A glutamine on a helix of the target, a DUF1491 family protein from Alphaproteobacteria, lay at the centre of the site covered by the starting nanobody. All structures and binding outcomes were computed, and none was tested by experiment.

Target: MLEPRLKAELLVQALLRHAQAAARAAYVTRRGDAQSGAVLVKHVGPGFRCTVFQTAFADDGARRWLPMTGDLPVAEAEADAFVARQCRYDEDLWVVEIEAPEGWSPEAP

Starting binder: QVQLQESGGGLVQAGGSLRLSCAASGRILKIISTGWYRQAPGKERELVATITSGGITNYADSVRGRFTIARDNAKNTVYLQMNSLNPEDTAVYYCNALIDGGPGERTGVYWGQGTQVTVSS

In silico complex, binder last:
């Protein structure tokens, strides 16, 4: 059974609520299209080392989060440059920033 | 800018009570959810209680029945009534709120600076 895809705004709200429950700082840095916008999550880890994740979908329709900046954290300036490039090409894109410990991902919030 | 301010902490004997307040100020469209957290020395910060804009509450098992969270929408203030305190409740208590900010303010999770609660035996 395929699960229905969440509207982008609801996905963003869920990310923020999970961060709140885990006692983490989080905020929306760019508001996108409430229904169909894609979502980027910038993880800010220790030392301001960052990973940027984007939603993708598996063959069964399950949502996944791919580390678009690679498997290892990058400098915050590099993450911000990646986000800025994505925003230039997608006006509907959401960006959420979450401060969390090393190894965090939105896959297991 | 949005700010959260805790008050009401202090020293109390075991079995006693305290009431903490968390007041929100600034450009706020909606406070979606407010929570109280605590951090004892040498421990990780833990959830104590939450309340949504619709009045739905949730409590940690360790405080259920002793603590009550409530809100005053007119004052943008959330209270934590703490009864039957014991020394294990000693911690810095923090509030946070998930806030839908008005123009010029970001939607996100905002934190207070914390207030110390000390329960003596």
């Amino acid at each position: 059974m395929l699960e229905p895809r969440l509207k982008a705004e609801l996905l963003v709200q869920a990310l923020l609520r999970h961060a709140q429950a885990a006692a983490r700082a989080a905020y929306v840095t760019r508001r996108g299209d409430a229904q169909s916008g894609a979502v980027l999550v910038k993880h800010v880890g220790p030392g301001f080392r960052c990973t940027v994740f984007q939603t993708a979908f598996a063959d069964d329709g399950a949502r996944r989060w791919l580390p678009m900046t690679g498997d290892l954290p990058v400098a915050e300036a590099e993450a911000d440059a990646f986000v800025a490039r994505q925003c230039r090409y997608d006006e509907d894109l959401w960006v959420v920033e979450i401060e969390a410990p090393e190894g965090w991902s939105p896959e297991a919030p | 800018q949005v700010q959260l301010q805790e008050s009401g902490g202090g020293l109390v004997q075991a079995g006693g009570s305290l009431r903490l307040s968390c007041a929100a100020s600034g450009r706020i469209l909606k406070i979606i959810s407010t929570g109280w957290y605590r951090q004892a020395p040498g421990k990780e910060r833990e959830l104590v209680a939450t309340i949504t804009s619709g009045g739905i509450t949730n409590y940690a098992d360790s405080v259920r029945g002793r603590f009550t969270i409530a809100r005053d929408n007119a004052k943008n203030t959330v209270y934590l009534q703490m009864n039957s305190l014991n020394p294990e409740d000693t911690a810095v208590y923090y509030c946070n709120a998930l806030i839908d900010g008005g123009p010029g303010e970001r939607t996100g999770v905002y934190w207070g600076q914390g207030t110390q609660v000390t329960v003596s035996s």

Numbering ran sequentially along each chain, without an antibody scheme, making that glutamine Gln20.

The first mutant placed glycine at binder position 106 and aspartate at 109, both in CDR3. Arg106 had grazed target residues 27–29, while Val109 lay against target Gln20 and paired backbones with Ala26. With these changes, recognition was predicted to deteriorate sharply. No reliable pose emerged, possibly because aspartate put a charge in a packed position.

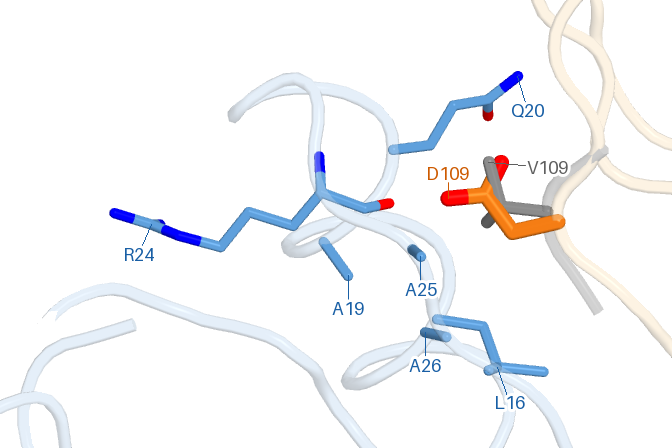
Aspartate in place of Val109, overlaid on the earlier pose near target Gln20 and Ala26 (old side chain gray, new orange, target blue). The close-ups each come from a single predicted structure, whose polar contacts are dashed; the description keeps to bonds found in a majority of the models.

Histidine in place of Asn96 came with proline in place of Leu98. In CDR3, Asn96 had hydrogen-bonded to target Gln20, and Leu98 had rested on target Leu16 and Arg17. All told, modelled binding was far weaker. The binder could not be placed with confidence; lost bonds or a proline-distorted backbone may have contributed.

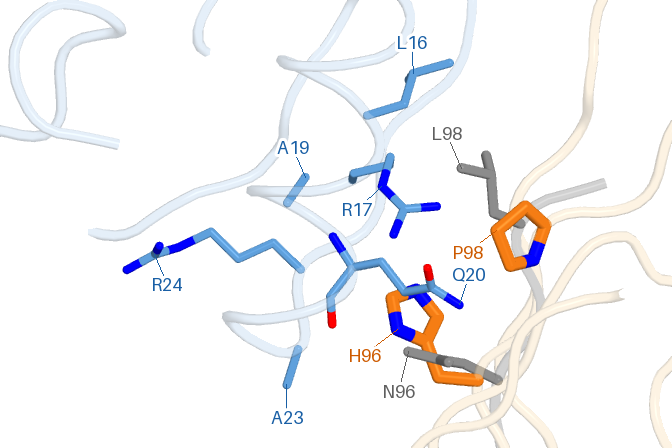
Binder His96 and Pro98, overlaid on the earlier pose near target Leu16, Arg17 and Gln20.

Lysine in place of Ile32 (CDR1), which brushed target Arg17, accompanied valine in place of Thr52 (CDR2), which had no stable contact. The predicted interface bound far worse. Its geometry was uncertain, though lysine might have been repelled by Arg17.

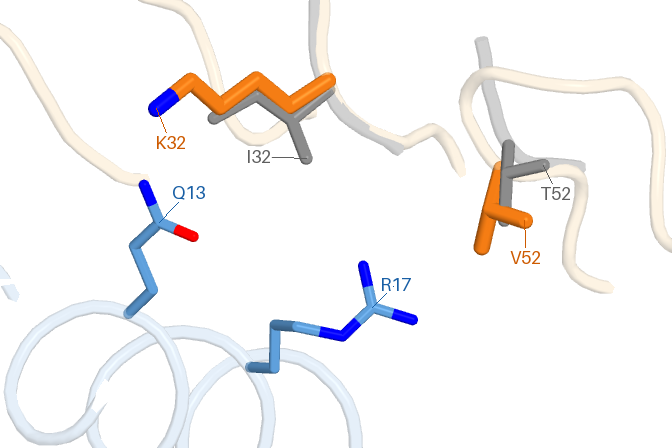
Binder Lys32 and Val52, overlaid on the earlier pose near target Gln13 and Arg17.

Next came aspartate in place of Glu105, which lacked a steady partner, and tryptophan in place of Thr107, which touched target Val28 and paired backbones with it. Against the current lead, this CDR3 mutant likely tied on predicted binding and was not kept. Tryptophan added target Glu9, Val12, Gln13, Leu16 and Trp94, and the backbones of binder Asp105 and Gly102 bonded to target Arg31. The richer contacts did not explain the tie.

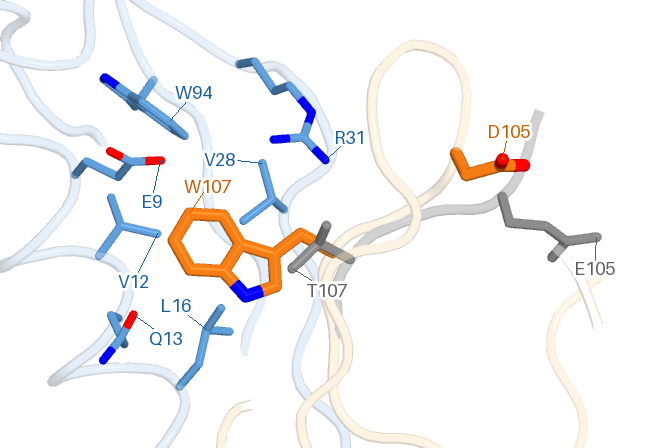
Binder Trp107 and Asp105 with target Leu16, Val28, Arg31 and Trp94.

Phenylalanine in place of Leu98 and tyrosine in place of Thr107 altered the side chains facing target Leu16, Arg17 and Val28. With both present, the binder's hold was expected to loosen. No dependable pose was found; the ring at 98 may have fitted poorly against the helix.

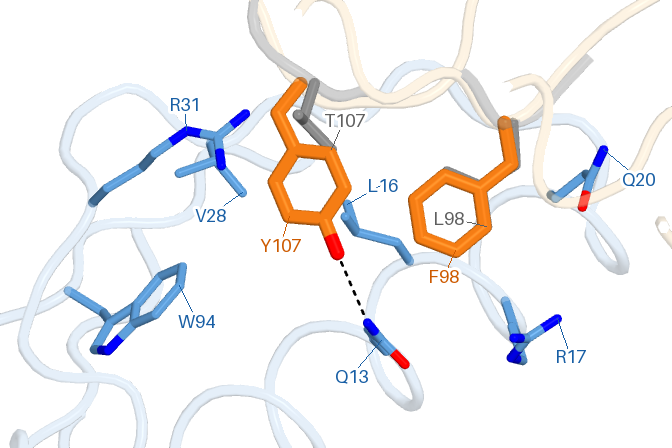
Binder Phe98 and Tyr107 with target Leu16, Arg17 and Val28.

Glutamine in place of Asn96 and arginine in place of Thr107 changed the partners of target Gln20 and Val28. So changed, the binder was predicted to bind much less strongly. Its placement was unresolved; glutamine may have been too long, or arginine unsuited to nonpolar neighbours.

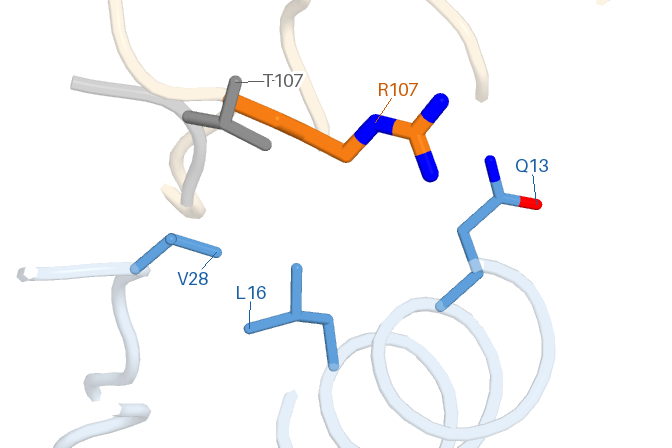
Binder Arg107, overlaid on the earlier pose near target Gln13, Leu16 and Val28.

Glycine in place of Ser33 (CDR1), whose backbone bonded to target Gln20, was paired with threonine in place of Arg106, which skimmed the target strand. Predicted recognition deteriorated greatly. No clear pose resulted, and glycine may have made CDR1 too flexible.

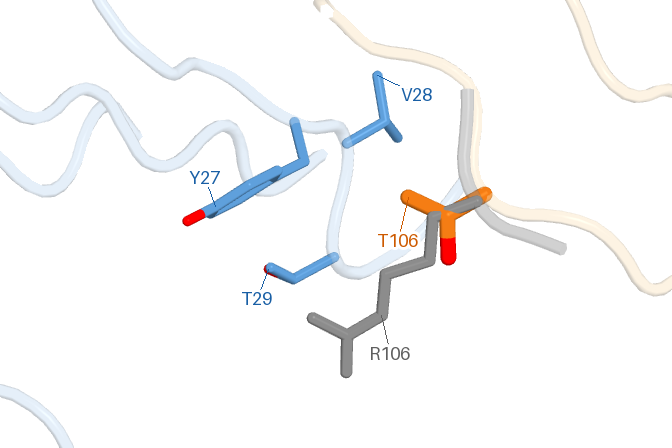
Binder Thr106 with target Tyr27, Val28 and Thr29.

Leucine in place of Asn96 and asparagine in place of Leu98 swapped the residues facing target Gln20 and Leu16. Overall, computed binding was much weaker. The pose was indeterminate, plausibly because polar and nonpolar partners were now mismatched.

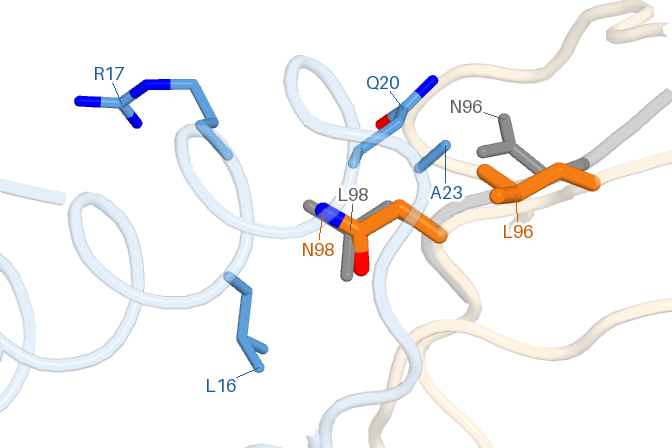
Binder Leu96 and Asn98 with target Leu16, Arg17 and Gln20.

Still on the starting design, threonine in place of Ser33 and tyrosine in place of Thr107 changed residues whose backbones bonded to target Gln20 and Val28. The modelled interface bound far better, and this mutant became the current lead. Both bonds survived. Thr33 also pressed against Gln20 and bonded to target Arg17, while Tyr107 reached target Leu16 and Trp94. Binder Ile32 met target Gln13, and the binder's Gly102 backbone bonded to target Arg31. The ring probably covered a hydrophobic patch, although neither change was tested alone.

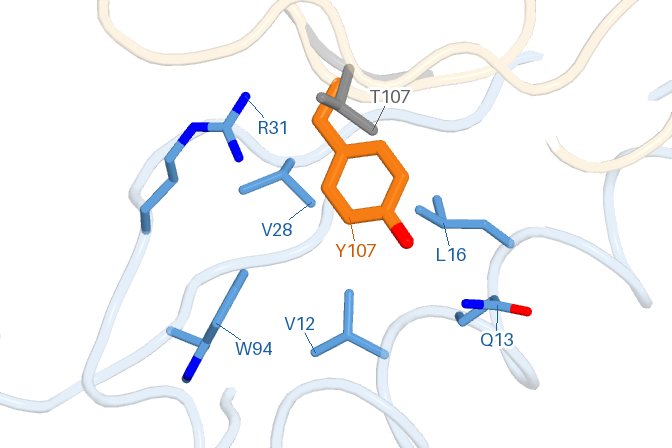
Binder Tyr107 with target Leu16, Val28 and Trp94.

Asparagine in place of Gly102, the CDR3 partner of target Arg31, came with tryptophan in place of Tyr107 on that patch. Against the current lead, the mutant lost heavily on predicted binding. Tryptophan touched more of the target, but position 102 lost its contact, suggesting that the loop needed glycine's conformational freedom.

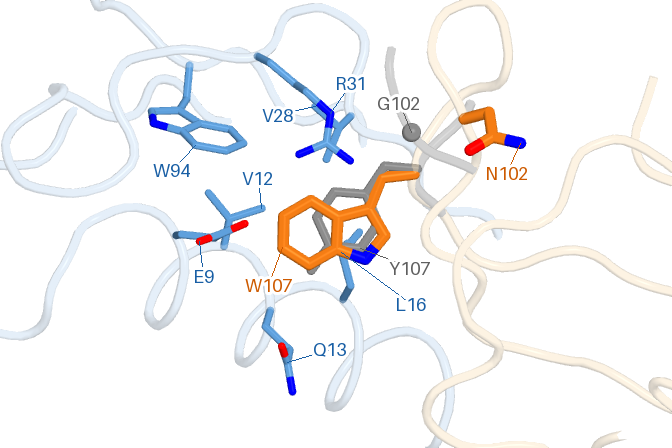
Binder Asn102 and Trp107 with target Leu16, Val28, Arg31 and Trp94.

Leucine in place of Gly35 (CDR1), previously without steady contact, accompanied isoleucine in place of Val109, beside target Gln20 and Ala26. With both present, the hold was predicted to tighten, and both were carried forward. Leu35 settled against Gln20 as binder Asn96 ceased packing there, and Ile109 added target Ala19. The larger aliphatic groups presumably filled spare room.

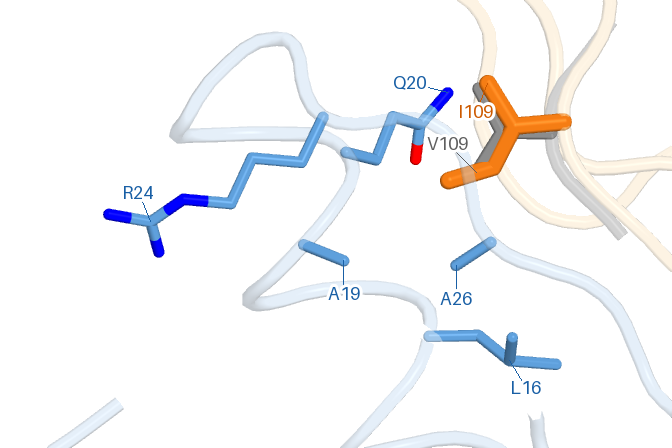
Binder Ile109 with target Ala19, Gln20 and Ala26.

Valine in place of Ile32 and phenylalanine in place of Tyr107 trimmed residues touching target Gln13 and the hydrophobic patch, respectively. This binder was expected to bind less strongly. Val32 only grazed Gln13 and Arg17, while Phe107 gained target Gln13 but lost Trp94. Either loss of reach could have mattered.

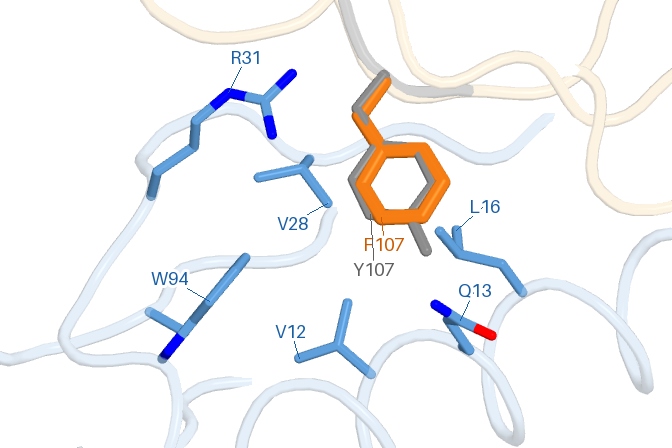
Binder Phe107 with target Gln13, Leu16, Val28 and Trp94.

Phenylalanine in place of Tyr107 was then combined with isoleucine in place of Gly102, which bonded to target Arg31. Modelled recognition deteriorated severely. Phe107 touched Arg31 but again missed target Trp94. Binder positions 102 and 105 lost backbone bonds to Arg31, and Thr33 lost its bond to target Arg17. A branched residue may have reshaped the loop.

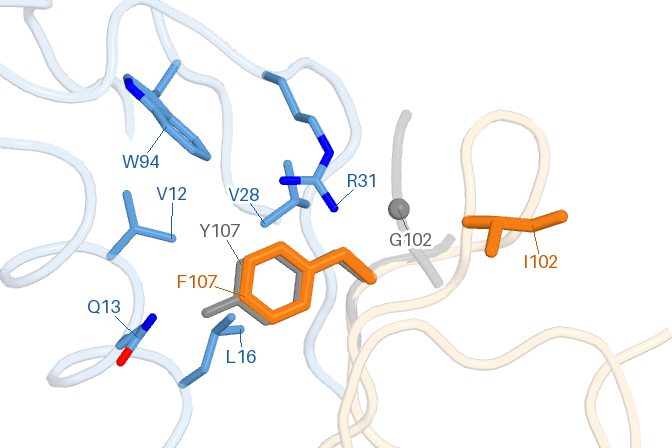
Binder Ile102 and Phe107 with target Val28, Arg31 and Trp94.

Serine in place of Thr33, which contacted target Arg17 and Gln20, came with serine in place of Ile56, a CDR2 residue without stable contact. All told, predicted binding was stronger, and this became the current lead. Ser33 kept its backbone bond and exchanged the Arg17 bond for another to Gln20, while binder Tyr37 gained one to the target's Ala23 backbone. Ser56 found no partner. Serine perhaps fitted better beside binder Leu35, though an indirect effect of Ser56 remained possible.

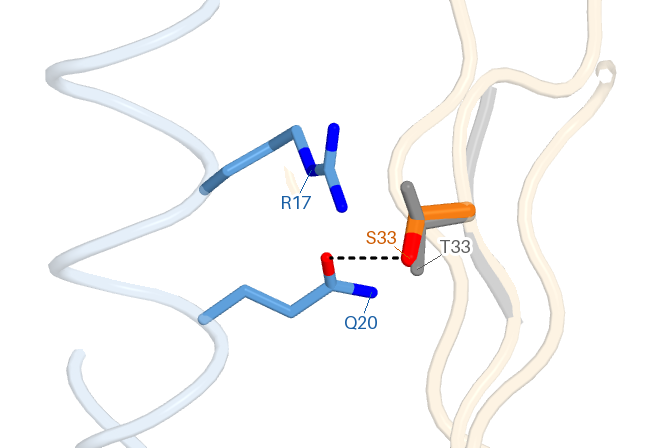
Binder Ser33 with target Arg17 and Gln20.

Arginine in place of Leu35, which lay against target Gln20, accompanied leucine in place of Gly108 (CDR3), which brushed target Ala26 and Tyr27. The computed interface bound far worse. No trustworthy pose remained; buried charge or crowding was a plausible cause.

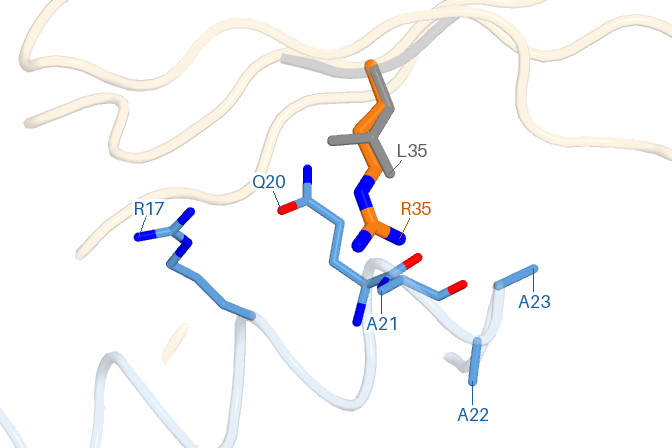
Binder Arg35, overlaid on the earlier pose near target Arg17, Gln20 and Ala21.

Isoleucine in place of Asp100 (CDR3), salt-bridged to target Arg31, came with methionine in place of Ile109, which met target Ala19, Gln20 and Ala26. Against the current lead, the mutant lost by a wide margin on predicted binding. The bridge disappeared, as did backbone bonds from binder Gly102 and Glu105 to Arg31. Met109 kept its packing but lost the backbone pairing with Ala26. New bonds from binder Tyr107 to target Glu9 and Gln13 apparently could not compensate.

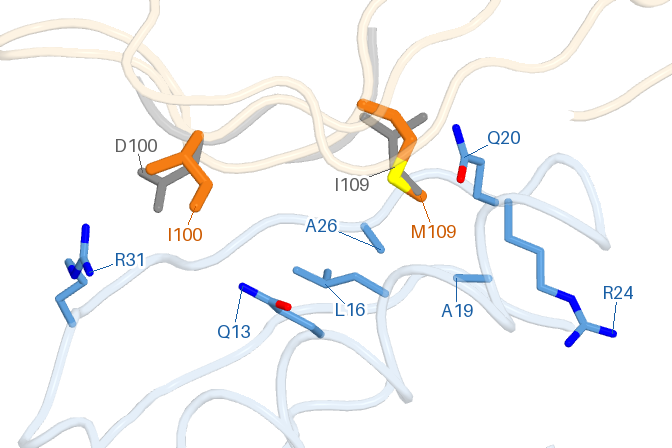
Binder Ile100 and Met109 with target Ala19, Gln20, Ala26 and Arg31.

The best design carried Leu35, Ser56, Tyr107 and Ile109, with Ser33 restored, and was predicted to bind far better than the start, through a confidently modelled interface.

Final binder: QVQLQESGGGLVQAGGSLRLSCAASGRILKIISTLWYRQAPGKERELVATITSGGSTNYADSVRGRFTIARDNAKNTVYLQMNSLNPEDTAVYYCNALIDGGPGERYGIYWGQGTQVTVSS

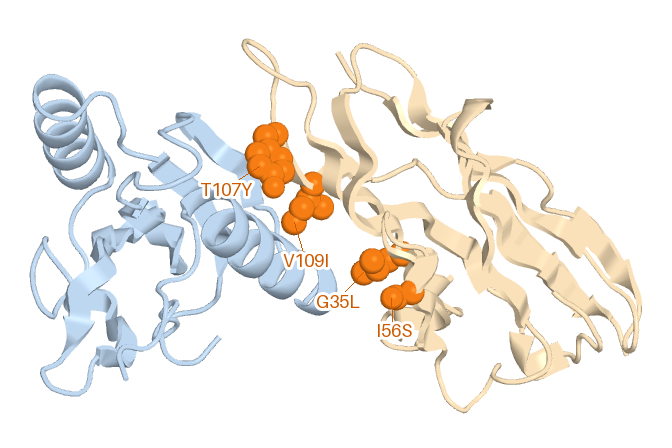
The final complex, with the target pale blue, the binder pale orange and side chains differing from the start as orange spheres.

The predictions favored surrounding target Gln20 with hydrogen bonds from binder Ser33, Tyr37 and Asn96, and covering its helix with aliphatic Leu35, Leu98 and Ile109, flanked by Ile32 and Trp111. They favored backbone pairing from binder positions 107 and 109 to target Val28 and Ala26, with tyrosine at 107 reaching target Leu16 and Trp94. Target Arg31 was best met by an acidic binder Asp100 and a loop retaining Gly102. Because changes came in pairs, individual blame remained uncertain, but the predictions argued against new charges at binder positions 32, 35, 107 and 109, replacement of Asn96 or Leu98, and side chains at 102 or bulk at 108.